Side-chain changes in a nanobody modelled against a Rhodobacterales lipoprotein

The target is a lipoprotein from Rhodobacterales, possibly a single domain of it: MILRIALACTLVATPLMATEWRLKEGDRPLNSSELEALAGRTLTFYDDGRSTYSAGGSFSYTYSPANGGGTAFGTYHIAEDGSICTRFRNGLGRCDLYVLNGTRMLLITETGERYPVRPE

The starting binder is a nanobody (VHH) of 117 residues: QVQLQESGGGLVQAGGSLRLSCAASGSTFSKYRMGWYRQAPGKQRELVAVIEDESTNYADSVKGRFTISRDNAKNTVYLQMDSLRPEDTAVYYCNALFPYMGQREYWGQGTQVTVSS

Here is the predicted structure of the unmutated complex.
């Protein structure tokens, strides 16, 4: 009589470090094709800062004159939760969520701040 | 998390010089965009100077008179102020900004600079 020992693989669930995005009524996160369409675009925020996305995964942020000007460089990728995650050359990184609310695009930060994008 | 402490303010005669220091603690100092801002009574806070890596920029009103620099080994940013004028009288604030808008902006408590005629 051959005893077969079934190896129970217990999955140790590591806590998912998923960001709980603070959405408001009417917010719709961008879908995959809309997120991919960010490549090649420069988005201007109402403070005149600019985010530039490149097809190769390069990213830059240009400060408004009121904030001293200049450009920070890095990379971006689309995360599984639909957010855009950036990493600057200095090693700092963050994730932000783009939403549409009606016709307006907004960026939502991990702590819930909302930054409207100027219409083109 | 970054904590910022300004020092070096005080009373100085017009035409004199003063050096402000901003000591940073907590997280990685050299990776932040650092700046000096000032606020005179009854006015909005305004940019004076910024430094990010080796790049600097200045408000037009202080170009040629003020110099921002930093010492990464000491986690300290400096504002050398030369040829001071009564119009430079203000509270001077140190600022650390995560590259990008918003979320991780830090301010010091401010240091008073008073330039007498």
């Amino acid at each position: 009589m051959i005893l077969r020992i079934a190896l129970a693989c217990t999955l140790v669930a590591t806590p998912l470090m998923a960001t709980e995005w603070r959405l408001k009524e009417g917010d719709r996160p961008l879908n995959s094709s809309e997120l991919e369409a960010l490549a090649g675009r420069t988005l201007t925020f109402y403070d005149d800062g600019r985010s530039t996305y490149s097809a190769g995964g390069s990213f830059s942020y240009t400060y408004s004159p009121a904030n001293g000007g200049g450009t920070a460089f890095g990379t971006y990728h689309i995360a599984e939760d639909g957010s855009i995650c950036t990493r600057f050359r200095n090693g700092l990184g963050r994730c932000d969520l783009y939403v549409l609310n009606g016709t307006r695009m907004l960026l939502i930060t991990e702590t819930g701040e909302r930054y409207p994008v100027r219409p083109e | 998390q970054v904590q910022l402490q300004e020092s070096g303010g005080g009373l100085v005669q017009a035409g004199g010089s003063l050096r402000l220091s901003c000591a940073a603690s907590g997280s990685t100092f050299s990776k932040y965009r650092m700046g000096w801002y000032r606020q005179a009574p009854g006015k909005q806070r305004e940019l004076v100077a910024v430094i990010e890596d080796e790049s600097t920029n200045y408000a037009d009103s202080v170009k040629g008179r003020f110099t921002i620099s930093r010492d990464n080994a000491k986690n300290t940013v400096y504002l050398q102020m030369d040829s001071l004028r009564p119009e430079d009288t203000a509270v001077y604030y140190c600022n650390a900004l995560f590259p990008y808008m918003g979320q991780r902006e830090y301010w010091g408590q401010g240091t008073q600079v008073t330039v007498s005629s």

Residues are numbered sequentially along each chain, without an antibody numbering scheme. The site on the target consists of strands bearing F45, S51, Y61, F88, L92, R94, L107 and Y115, with loops contributing D47, Y63, N67 to G69 and N90. At the start, the binder's CDR1 meets N90, L92, Y63 and the N67 to G69 loop, CDR2 meets G68, and CDR3 lies across the strands.

All structures and effects on binding here are computed judgements of a modelled interface, and none is measured. Each trial alters the best design so far, called the incumbent.

Trial 1. Y100G and M101P, both in CDR3, improve predicted binding and are carried forward. Y100 hydrogen-bonds to the target's S51 and lies among F59, Y61, F88 and R94, whereas glycine only grazes the last three. Proline keeps methionine's contacts with F45 and Y61 and its backbone hydrogen bond to R94, exchanging Y115 for L107. The binder's P99 gains a backbone bond to R94. A flexible glycine between two prolines may let the loop settle more closely, but neither change can be credited alone.

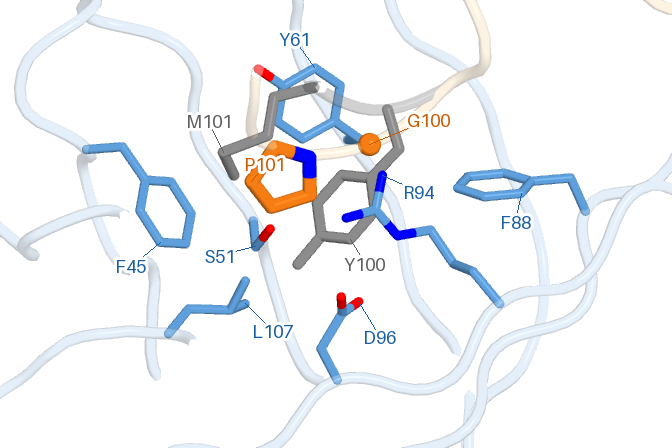
Y100G and M101P near the target's F45, Y61, F88 and R94, with old side chains gray, new ones orange and target residues blue. Throughout, dashed lines are the polar contacts of just the one model drawn; some don't hold up in repeat predictions, and the text doesn't count them.

Trial 2. F98L, in CDR3, is expected to give a much weaker binder and is dropped. The incumbent's phenylalanine rests against the target's L92 and R94. With leucine the model cannot place the binder reliably, so there are no new contacts to explain the loss.

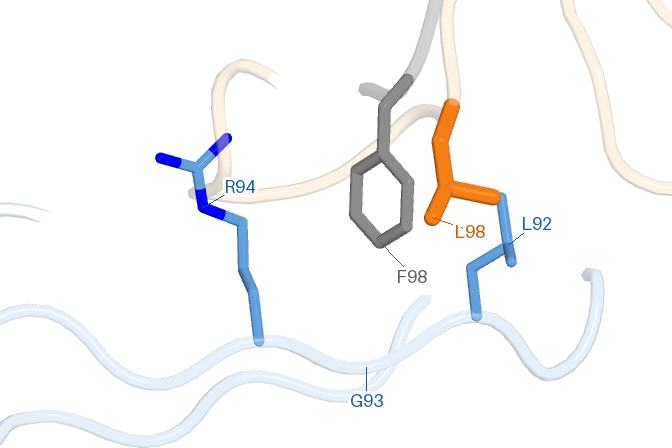
F98L, laid onto the earlier pose, beside the target's L92, G93 and R94.

Trial 3. With F98L and G100Q together, computed binding goes down, and the incumbent stays. L98 reaches the target's L92 but not R94, which Q100 now touches and hydrogen-bonds. The binder's P99 gains Y61, Y63 and A72 while losing its backbone bond to R94. The loss is milder than with F98L alone, suggesting that glutamine partly compensates.

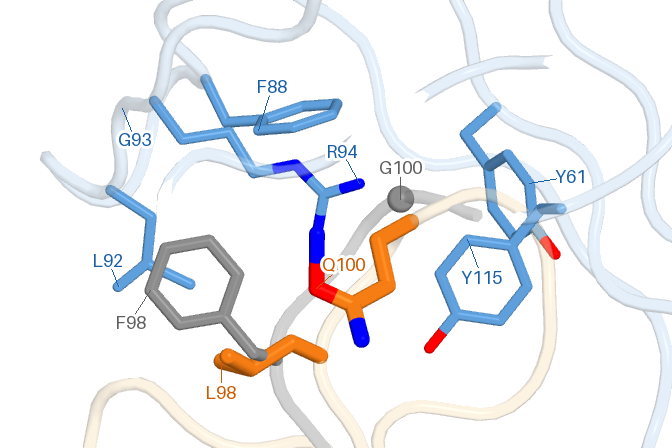
F98L and G100Q among the target's Y61, F88, L92 and R94.

Trial 4. P101R leaves predicted binding essentially unchanged, and proline is retained. Arginine keeps the contact with the target's F45 and the backbone bond to R94, gives up Y61 and L107, and gains Y115 and a salt bridge with D47. The new charge pair may simply balance the lost nonpolar contact.

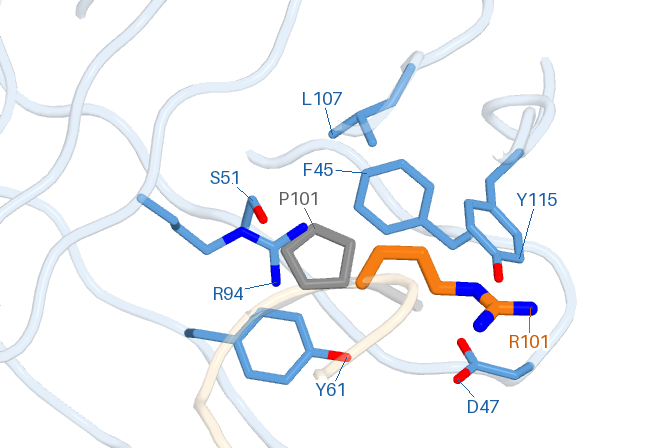
P101R near the target's F45, D47, Y61 and Y115.

Trial 5. V50L, in CDR2, makes the design far less likely to bind, by the model, and is discarded. Valine only brushes the target's N67 and G68, and the leucine variant has no dependable placement. A longer side chain may crowd this loop, although no modelled contact confirms it.

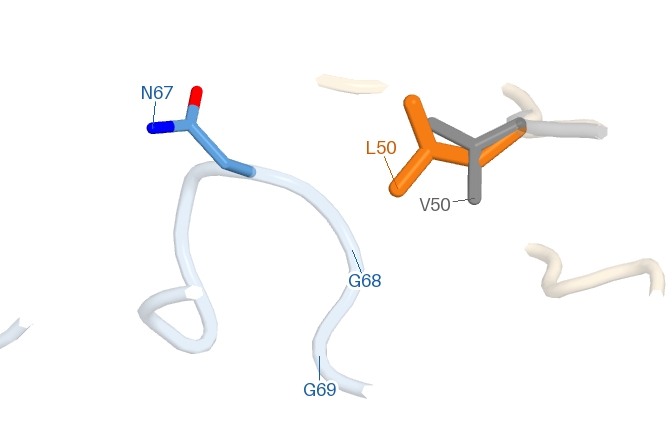
V50L, laid onto the earlier pose, beside the target's N67, G68 and G69.

Trial 6. Predicted affinity falls with Q103W, in CDR3, and the change is not kept. Glutamine's backbone hydrogen bond to the target's Y115 gives way to a contact between tryptophan and R94. The binder's E52 also loses its hydrogen bond to Y63, and P99 trades L92 for Y61 and A72. The bulky ring appears to shift the interface beyond its own position.

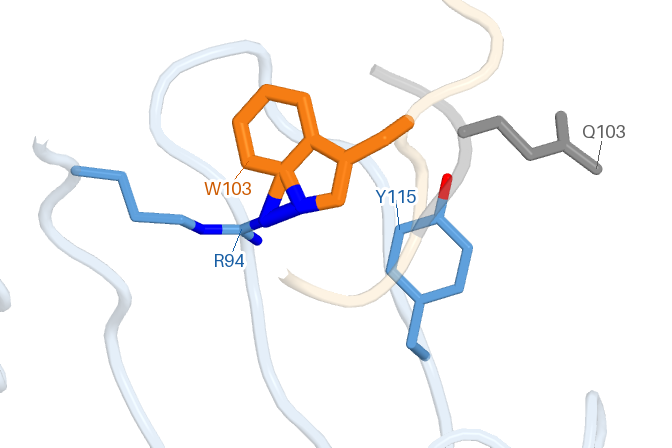
Q103W with the target's R94 and Y115.

Trial 7. F98E is expected to give a stronger binder and becomes the incumbent. Phenylalanine's contacts with the target's L92 and R94 shrink to a glancing touch on L92, while the binder's Q103 gains a hydrogen bond to Y61. Glutamate might suit the positive charge of R94, but no salt bridge appears. An aromatic ring is evidently dispensable here, though the contacts do not explain why glutamate and leucine differ so much.

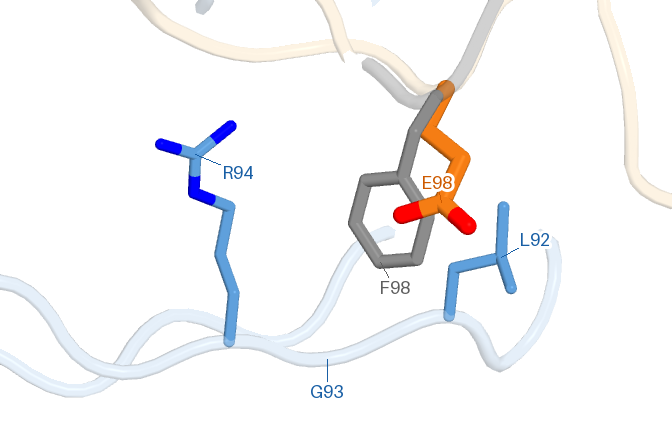
F98E beside the target's L92, G93 and R94.

Trial 8. R33V in CDR1, combined with Q103Y, sharply reduces predicted binding, and both are dropped. In the incumbent, R33 lies against the target's Y63 and hydrogen-bonds to the backbone of N67 and G69. Q103 by now touches Y61 and Y63 and hydrogen-bonds to Y61 and N67. Valine cannot supply arginine's bonds, and tyrosine may be too bulky, but the variant's placement is uncertain and either change could be responsible.

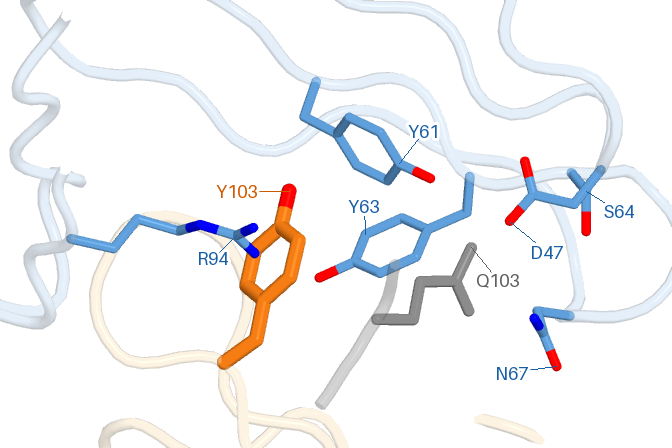
Q103Y, laid onto the earlier pose, near the target's Y61, Y63 and N67.

Trial 9. Computed binding goes up with L97A, in CDR3, which is adopted. Leucine touches the target's Y63 and N67, whereas alanine makes no lasting contact. The binder's framework residue L47 and its Q103 gain contact with N67, and G100 forms a backbone hydrogen bond to Y61 as Q103 loses its own bond to that residue. Removing bulk plausibly lets the target's loop sit closer to the binder.

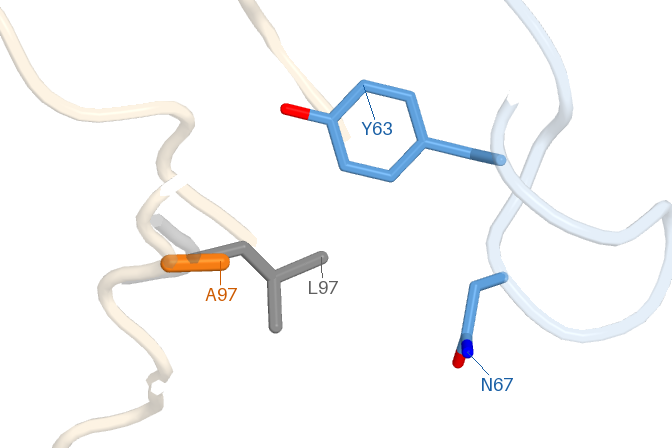
L97A beside the target's Y63 and N67.

Trial 10. With Q103L, predicted affinity rises, and the variant takes over as incumbent. Glutamine touches the target's Y63 and hydrogen-bonds to N67; leucine instead nestles against both Y61 and Y63. The binder's P99 also gains Y61, while G100 loses its backbone bond there. A medium-sized nonpolar side chain seems to suit the two tyrosine rings well enough to outweigh the lost hydrogen bonds.

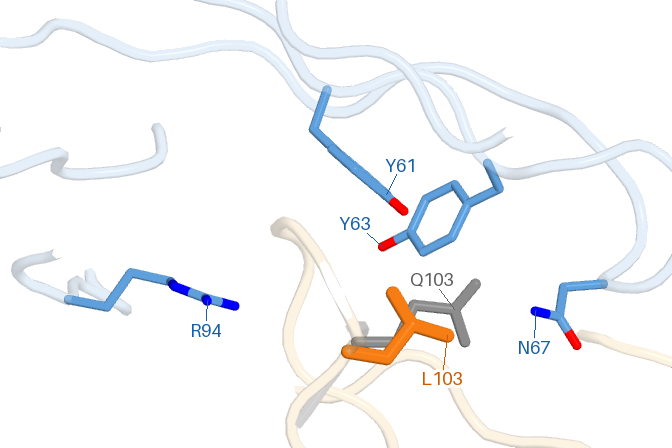
Q103L near the target's Y61, Y63 and N67.

Trial 11. P101K is expected to be a far weaker binder, so proline stays. Lysine preserves the contacts with the target's F45 and Y61 and the backbone bond to R94, replaces L107 with Y115, and forms a salt bridge with D47. Elsewhere, the binder's Y37 loses its hydrogen bond to N67, and E52 leaves Y63. These distant losses may matter, since arginine made the same salt bridge without penalty in an earlier incumbent.

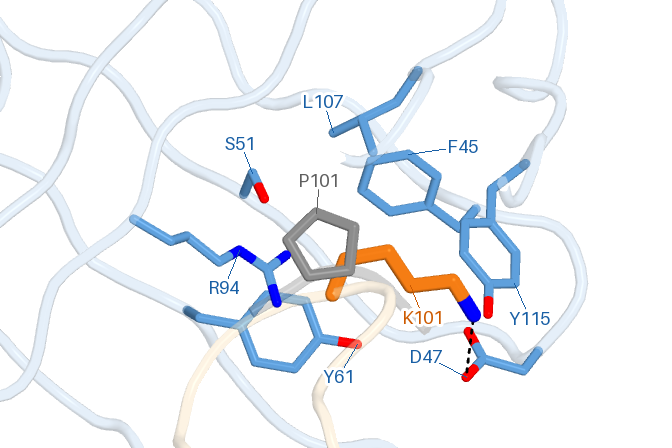
P101K near the target's F45, D47, Y61 and Y115.

Trial 12. P101N lowers computed binding steeply and is set aside. Asparagine hydrogen-bonds to the target's S51 and Y53, touches its Y98 and L107, and keeps the backbone bond to R94, but leaves F45 and Y61. The binder's R104 also approaches the like-charged R94. The polar bonds seem a poor exchange for contact with those two rings.

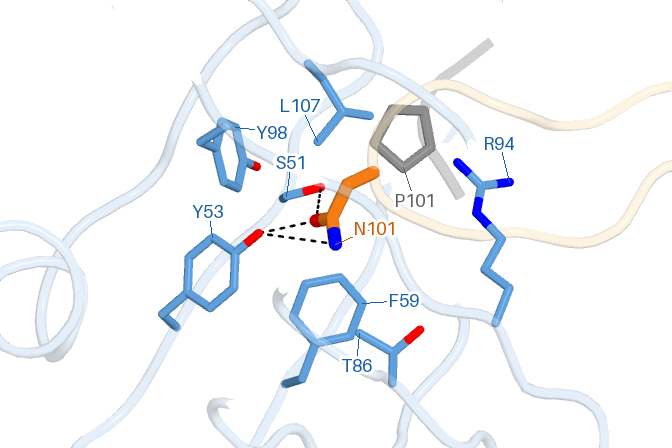
P101N among the target's S51, Y53, Y98 and L107.

Trial 13. Predicted binding is greatly reduced by E52H, in CDR2, and the incumbent stands. Glutamate lies against the target's Y63 and hydrogen-bonds to it, whereas histidine touches A72 instead. The bond from the binder's Y37 to N67 disappears, as do the contacts of E98 with L92 and P99 with Y61. Despite some gains elsewhere, this suggests that glutamate's hold on Y63 helps position the binder.

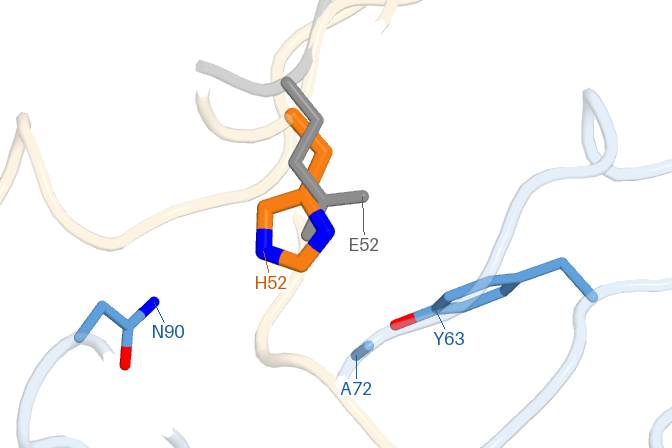
E52H near the target's Y63 and A72.

Trial 14. Y32R in CDR1, together with G100K, makes binding much less likely, by the model; neither is kept. R32 meets the target's L92 more fully than tyrosine does. K100 reaches F59, T86, F88 and R94, with a hydrogen bond to T86 and a salt bridge to D96, but puts its positive charge beside R94. The binder's E52 loses Y63, and P101 loses L107. Repulsion and displacement are plausible causes, though the two changes cannot be separated.

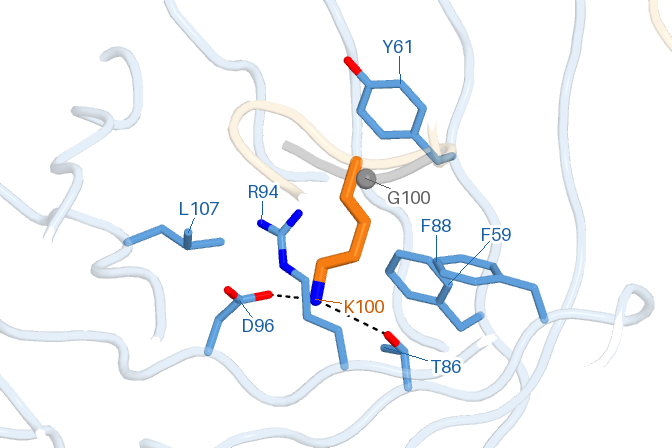
G100K among the target's F59, T86, F88, R94 and D96.

Trial 15. With N57Y in CDR2 and G100T, predicted affinity falls a long way, and the pair is rejected. Tyrosine still touches the target's G68 but lacks asparagine's hydrogen bond to its backbone. Threonine meets R94 and hydrogen-bonds to it, while the binder's R104 moves near that same positive residue. The lost bond, the repulsion or a stiffer CDR3 could each contribute.

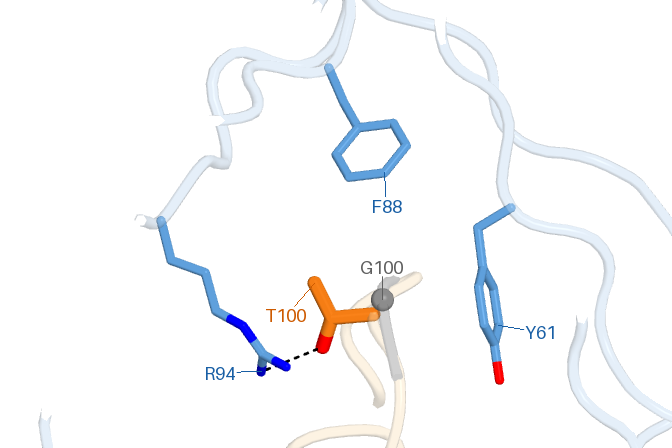
G100T near the target's Y61, F88 and R94.

Trial 16. Y32W and L103S together are expected to give a much weaker binder and go no further. Tryptophan loses even tyrosine's faint contact with the target's L92. Serine leaves Y61 and Y63 for hydrogen bonds with Y115, and the binder's E52 and E98 lose Y63 and L92, respectively. The result is consistent with a preference for leucine at 103, without isolating it.

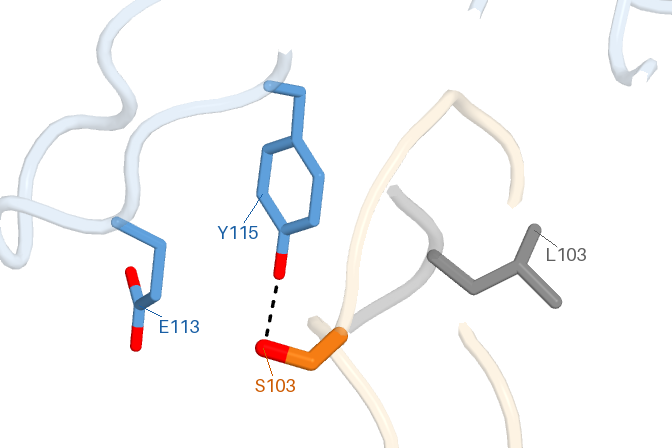
L103S near the target's E113 and Y115, with the old binder laid onto the new pose.

Trial 17. Computed binding goes down with P101S, and the incumbent is retained. Serine keeps the target's F45 and hydrogen-bonds to S51 and Y53, but loses Y61, L107 and the backbone bond to R94. The binder's G102 now makes such a bond, and its R104 nears R94. As with asparagine, polar bonds do not appear to replace proline's fit.

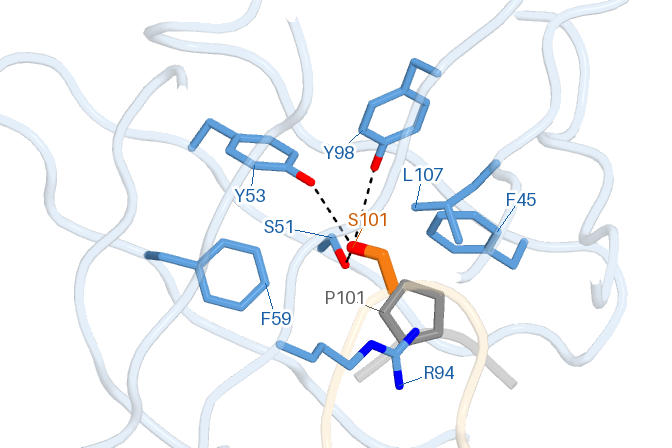
P101S near the target's F45, S51 and Y53.

The best design overall is the one from trial 10, carrying L97A, F98E, Y100G, M101P and Q103L. It is expected to be a far stronger binder than the starting nanobody, and its interface is modelled with confidence.

Its sequence is: QVQLQESGGGLVQAGGSLRLSCAASGSTFSKYRMGWYRQAPGKQRELVAVIEDESTNYADSVKGRFTISRDNAKNTVYLQMDSLRPEDTAVYYCNAAEPGPGLREYWGQGTQVTVSS

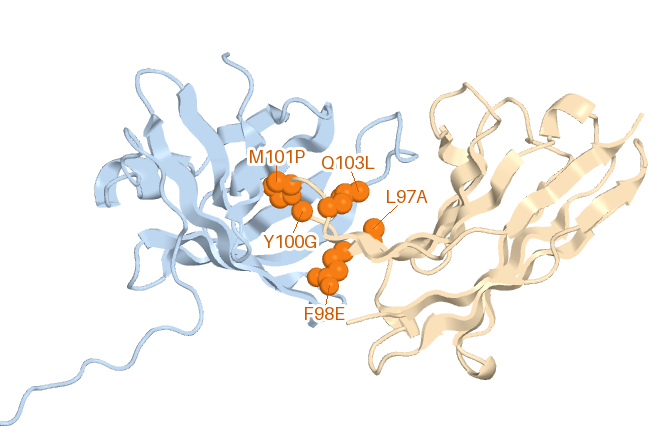
The whole final complex, with the target pale blue, the binder pale orange and side chains that differ from the start as orange spheres.

Against this target, the predictions favor a compact, largely nonpolar CDR3 over the aromatic residues of the site. The binder's P99 meets Y61, Y63, A72 and F88; P101 meets F45, Y61 and L107 and bonds through its backbone to R94; and L103 covers Y61 and Y63. Alanine is preferred at 97 and glutamate at 98, beside the target's L92. Glycine at 100 belongs to the favored loop, although it is never tested in isolation.

Around this core, the predictions favor keeping the polar contacts. The binder's E52 hydrogen-bonds to Y63, Y37 to N67, R33 and N57 to the backbone of the N67 to G69 loop, and the backbone of K31 to N90. Of these, only E52 is changed on its own.

The predictions disfavor leucine at 50 or 98, histidine at 52, tryptophan at 103, and lysine, asparagine or serine at 101. Positive charge close to the target's R94 also accompanies several losses. An added salt bridge or hydrogen bond is no guarantee of better predicted binding, particularly when the binder loses its hold on Y61 or Y63 in exchange.